# Antibody Fv against an RNA-binding protein from Desulfobulbaceae bacterium A2

The binder covers a patch of β-strands and an adjoining loop on this RNA-binding protein. Its heavy chain (HC) lies over mostly hydrophobic strand residues with an acidic edge, while its light chain (LC) meets the loop and the strands beside it.

Target sequence: MCQIRVVLEEDGKQTTVMEQVTGLEVARDGVRLSTFFEAPLILPAVRISRIDFLAGTVVLTGEHADATTS

Starting design: VH: EVQLQESGPSLVKPSQTLSLTCSVTGVSITSKFLNWIRKFPGNKFEYMGYIFTKRLKYYNPSLKSRISFTRDTSKNQFYLKLNSVTTEDTATYYCAIGTLSIWGAGTTVTVSS VL: DVVMTQSPVSLPVSLGDQASISCRSSQSLLDGFGNQNLHWFLQKPGQSPKLLIYKASNRVSGVPDRFSGSGSGTDFTFKISRVEAEDLGVYFCFQLYELPVTFGGGTKLEIK

All structures are model-generated, and all binding effects are predictions rather than measurements. Residues are numbered sequentially along each chain, not by an antibody scheme. Binder residues carry HC or LC, and all others belong to the target. Each trial makes one swap in the current lead and is compared with it.

## CDR-H1, CDR-L1 and the strand face

Trial 1 applies HC S31T, which yields a predicted binder equivalent to the starting design. Serine only grazes T15, T16 and V17 from CDR-H1, and threonine does the same. The extra methyl seems to find nothing to fill, so serine stays.

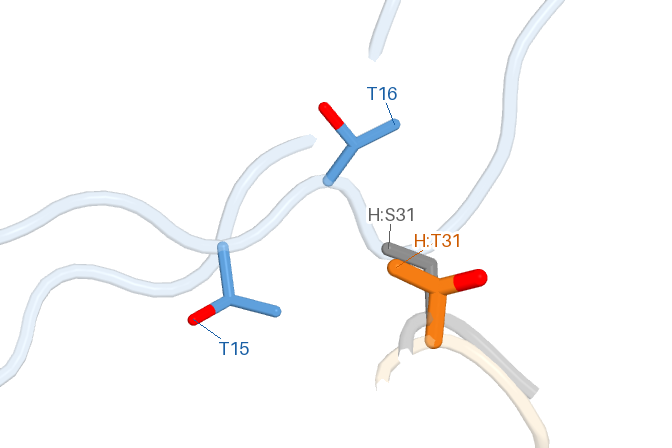
HC S31T near target T15 and T16, with the old side chain gray, the new one orange and target residues blue. The close-ups each come from a single predicted structure, whose polar contacts are dashed; the text goes by what most predictions agree on, which may be fewer bonds.

In trial 2, the predicted effect of LC F33N is that binding gets stronger. The CDR-L1 phenylalanine lies across G23, L24 and E25, whereas asparagine touches only G23. LC Y54 gains contact with A39, but hydrogen bonds disappear between HC Y50 and the I42 backbone and between LC N35 and S34. These contacts do not readily explain the gain. The swap joins the current lead.

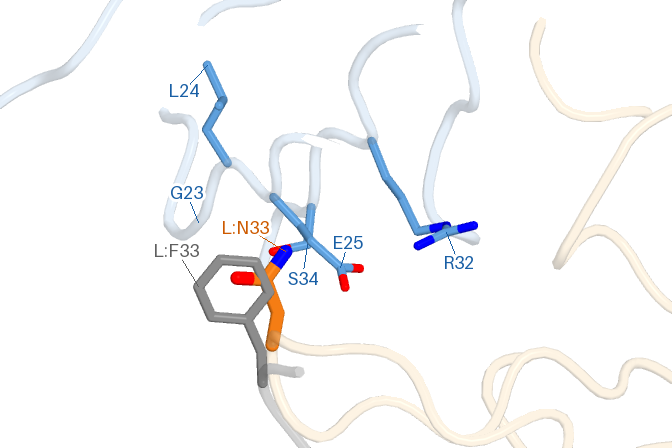
LC F33N with target G23, L24, E25, R32 and S34.

Introduced in trial 3, LC N35Q gives a computed affinity that is severely compromised. Asparagine rests against P40, while glutamine finds no stable partner, and LC N33 loses G23 too. HC Y50 regains its bond to the I42 backbone, but the longer amide probably fits this stretch of CDR-L1 poorly. The swap is dropped.

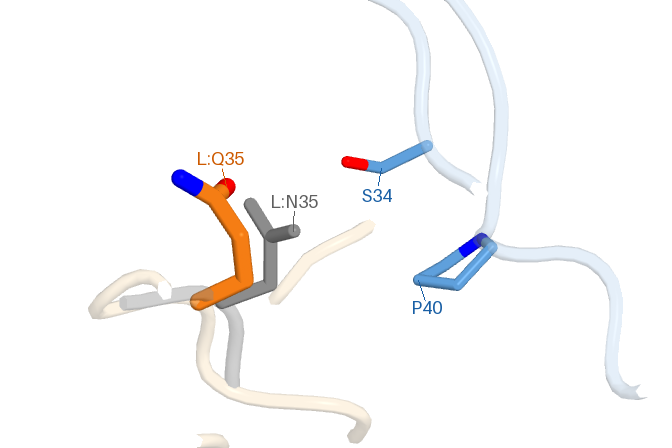
LC N35Q with target S34 and P40.

Trial 4 applies HC F52K and yields a looser binder in the model. The CDR-H2 phenylalanine spans L8, T15 and V17, of which lysine keeps only V17. HC T53 trades E10, hydrogen bond included, for T15, and HC Y50 leaves P44, although LC N35 bonds to S34 again. A flexible, charged chain is likely a poor cover for this largely nonpolar patch, and the ring stays.

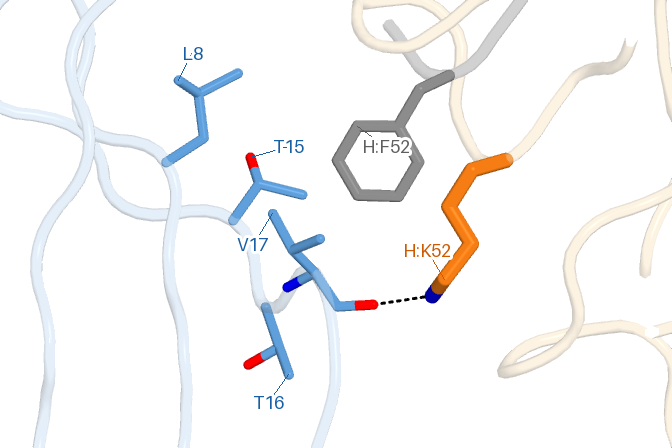
HC F52K with target L8, T15, T16 and V17.

The expected effect of LC D31Y, in trial 5, is that binding gets much weaker. Aspartate lies against R32 and near the like charge of E25. Removing that charge might look helpful, but the tyrosine variant has no reliably modelled pose, so its contacts cannot be read. Bulk in CDR-L1 is one possible cause. Aspartate is kept.

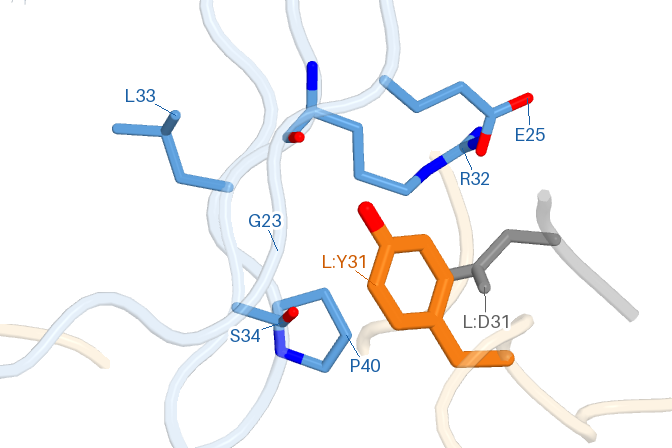
LC D31Y with target G23, E25, R32, L33, S34 and P40.

## CDR-H2 around target P44

In trial 6, HC Y50W gives a predicted affinity that is improved. Tyrosine contacts P44, and tryptophan reaches both L43 and P44. The broader ring plausibly covers this hydrophobic strand better, even though LC E98 now sits near the like charge of D29. The swap is carried forward.

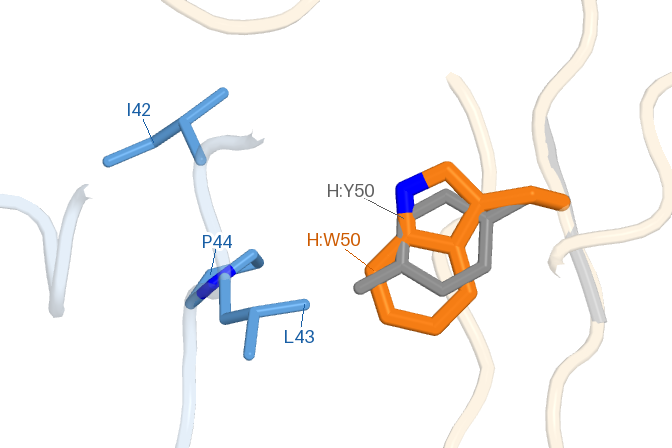
HC Y50W with target I42, L43 and P44.

Trial 7 applies HC L56Y, which yields a tighter modelled binder. Leucine touches L8 and V46. Tyrosine keeps both, extends to P44 and T69, and hydrogen-bonds to the P44 backbone. Elsewhere HC W50 gives up L43, LC D31 gives up R32, and LC E98 is no longer close to D29. A ring tipped with a hydroxyl appears to suit a nonpolar site with an available backbone group. This design becomes the current lead.

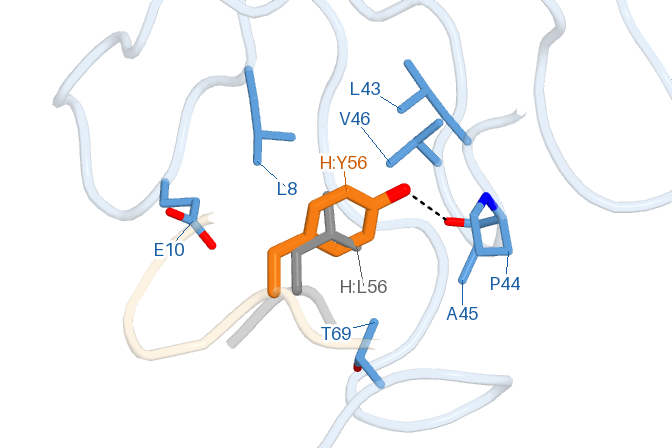
HC L56Y with target L8, E10, L43, P44, A45, V46 and T69.

In trial 8, the computed effect of HC Y56W is that binding gets far weaker. Tryptophan retains L8, V46 and the bond to the P44 backbone, but exchanges packing against P44 and T69 for L43. LC Y54 loses A39, and LC D31 returns to R32. The hydrogen bond is apparently not enough, and the larger ring may sit awkwardly. Tyrosine stays.

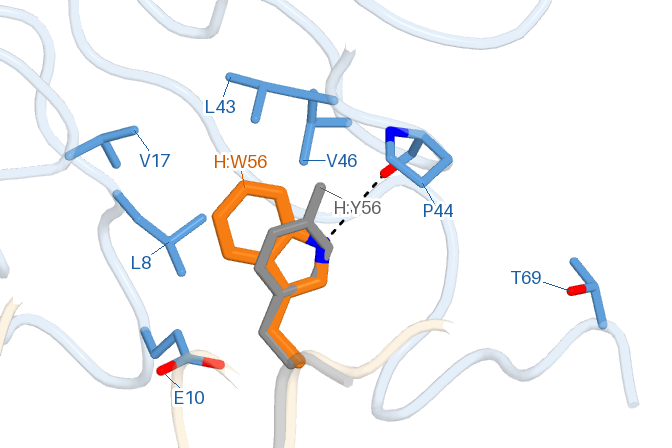
HC Y56W with target L8, E10, V17, L43, P44, V46 and T69.

Introduced in trial 9, HC Y56N gives an expected affinity that is compromised. Asparagine touches only L8, giving up V46, T69 and P44 along with the backbone bond. HC W50 regains L43 and LC D31 regains R32, but the small amide probably leaves too much of the site uncovered. It is not kept.

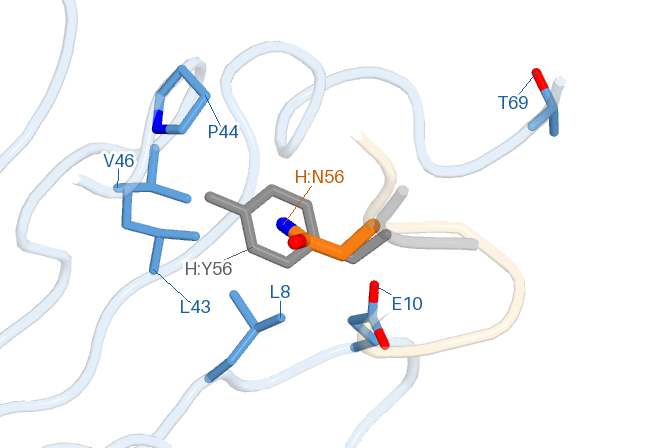
HC Y56N with target L8, E10, L43, P44, V46 and T69.

## Target P40 and the L8 patch

Trial 10 applies LC L96N and yields a binder predicted to match the current lead. The CDR-L3 leucine just brushes A39, P40 and I42. Asparagine hydrogen-bonds to the P40 backbone, and LC D31 picks up R32. The new bond may only repay the cost of taking an amide out of water. Leucine remains.

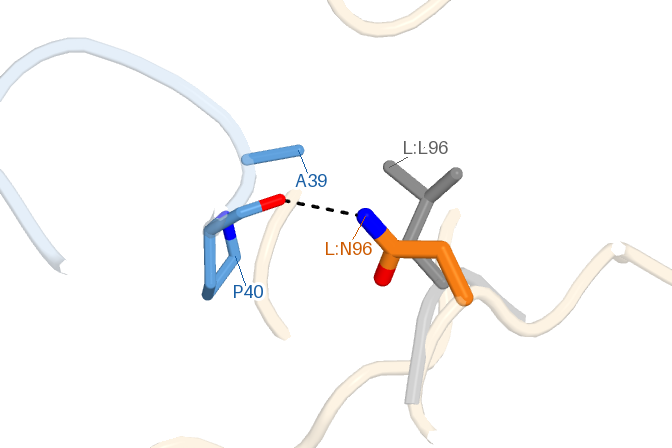
LC L96N with target A39 and P40.

The modelled effect of HC Y56Q, in trial 11, is that binding gets much weaker. Like asparagine, glutamine keeps only L8 from tyrosine's contacts. HC W50 regains L43, while HC T53 stops packing against E10. A longer amide seems no substitute for the ring, and the swap is dropped.

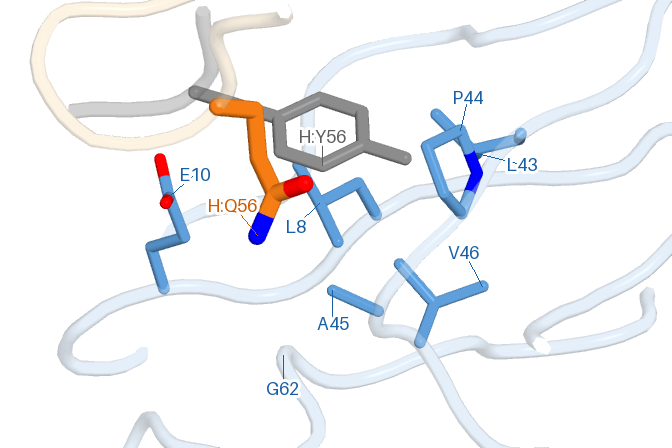
HC Y56Q with target L8, E10, L43, P44, A45, V46 and G62.

In trial 12, LC D31E gives a predicted affinity that is reduced. Glutamate reaches R32 and P40 but remains near E25. Around it, LC N33 trades G23 for a hydrogen bond to S34, LC N35 loses P40, and LC Y54 loses A39. The longer chain may displace its neighbors without easing the repulsion. Together with the tyrosine result, this suggests little room here, and aspartate stays.

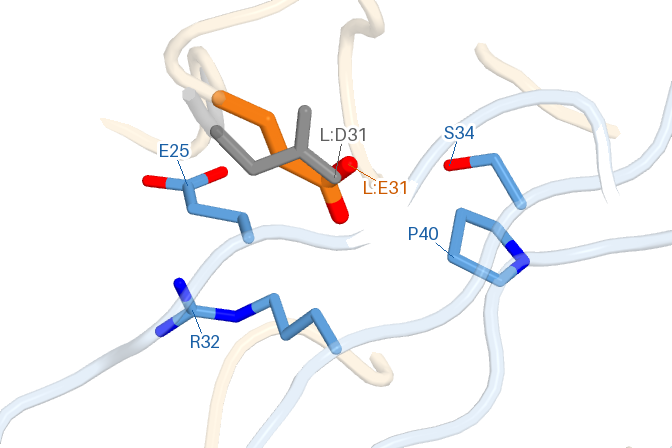
LC D31E with target E25, R32, S34 and P40.

Trial 13 applies HC Y56P, which yields a far looser binder in the model. Proline gives up tyrosine's packing and hydrogen bond and only skims L8 and E10. HC T53 stops packing against E10 and HC R55 loses its salt bridge to D11, while HC W50 regains L43 and LC D31 regains R32. Proline's constrained backbone may distort CDR-H2 as well as vacate the site. It is not kept.

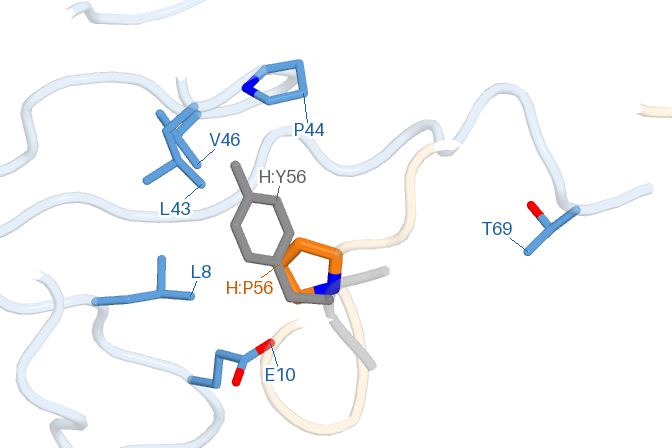
HC Y56P with target L8, E10, L43, P44, V46 and T69.

## The light-chain rim and CDR-H1

In trial 14, the expected effect of LC N33L is that binding gets neither stronger nor weaker. Leucine adds L24 and E25 to asparagine's G23, restoring the original phenylalanine's contacts. LC D31 gains R32 and LC Y54 loses A39. Contact with this strand therefore does not account for the preference, which may simply be for something smaller than phenylalanine. Asparagine remains.

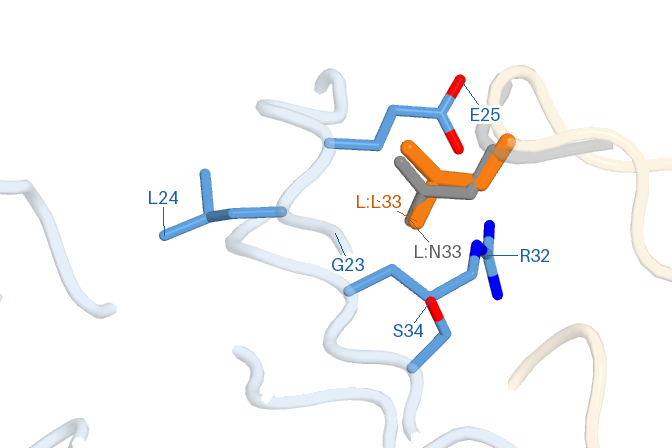
LC N33L with target G23, L24, E25, R32 and S34.

Introduced in trial 15, LC Y97V gives a computed affinity that is conserved. Valine loses the ring's packing against R32, but this CDR-L3 position still hydrogen-bonds to R32 through its own backbone. HC T99 also gains a bond to the A39 backbone. The ring appears dispensable or compensated for, and the current lead is unchanged.

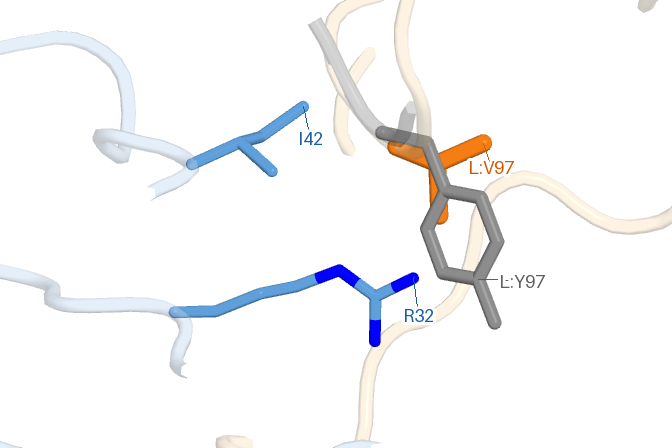
LC Y97V with target R32 and I42.

Trial 16 applies HC F33Y and yields a binder predicted to be looser. The CDR-H1 phenylalanine nestles among V17, L41 and L43, whereas tyrosine loses V17. Its hydroxyl gains no hydrogen bond to the target and likely suits this hydrophobic cluster poorly. Phenylalanine stays.

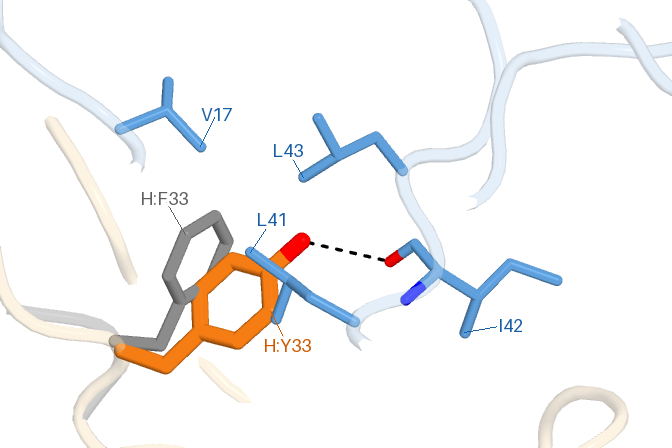
HC F33Y with target V17, L41, I42 and L43.

In trial 17, the modelled effect of LC Y54R is that binding stays about the same. This framework tyrosine bonds to the F36 backbone and lies along F37, E38 and A39. Arginine bonds to the F37 backbone instead and still lies along E38 and A39, without a salt bridge. LC K55 picks up the F36 backbone, and LC N33 touches S34. The exchanges seem to balance, and tyrosine is kept.

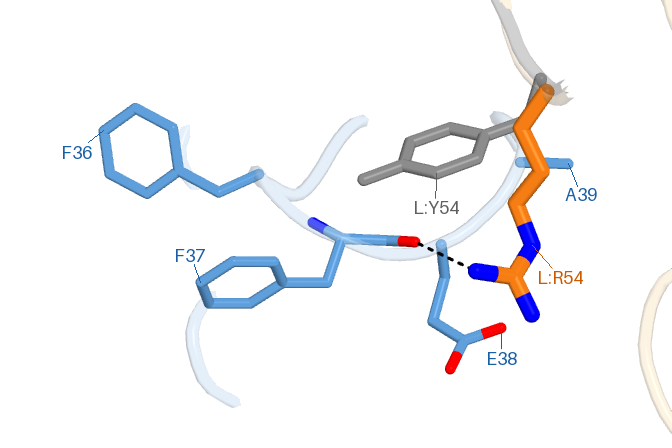
LC Y54R with target F36, F37, E38 and A39.

## The whole interface

The best design overall carries LC F33N + HC Y50W + HC L56Y. It has a confidently modelled interface and is predicted to bind far better than the starting design.

Final design: VH: EVQLQESGPSLVKPSQTLSLTCSVTGVSITSKFLNWIRKFPGNKFEYMGWIFTKRYKYYNPSLKSRISFTRDTSKNQFYLKLNSVTTEDTATYYCAIGTLSIWGAGTTVTVSS VL: DVVMTQSPVSLPVSLGDQASISCRSSQSLLDGNGNQNLHWFLQKPGQSPKLLIYKASNRVSGVPDRFSGSGSGTDFTFKISRVEAEDLGVYFCFQLYELPVTFGGGTKLEIK

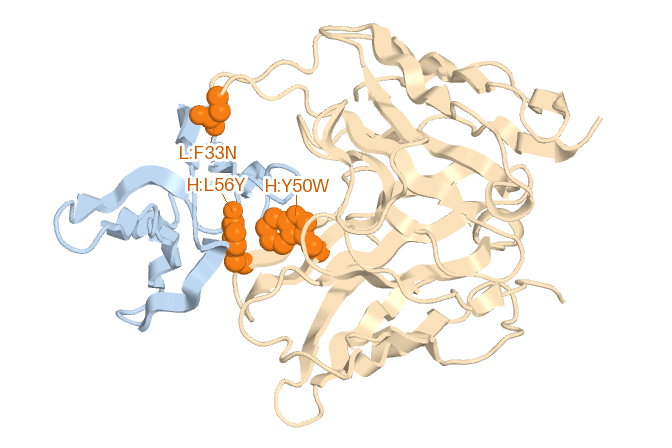
The final complex, with the target pale blue, the binder pale orange and side chains that differ from the start as orange spheres.

The predictions favor well-fitted aromatic rings over the target's hydrophobic strands: HC F33 on V17, L41 and L43, HC F52 on L8, T15 and V17, and HC W50 on P44. HC position 56 favors tyrosine, which combines packing from L8 to T69 with a bond to the P44 backbone. HC T53 and HC R55 supply polar partners for E10 and D11, though neither is varied in these trials.

On the light-chain side, the predictions favor compact CDR-L1 residues: aspartate at LC 31, asparagine or leucine at LC 33, and asparagine at LC 35 against P40. HC 31 and LC 54, 96 and 97 each tolerate the one alternative tried, without predicted gain.

The swaps to avoid, by these predictions, are a hydroxyl at HC 33, lysine at HC 52, longer side chains at LC 31 and 35, and tryptophan, amides or proline in place of HC Y56.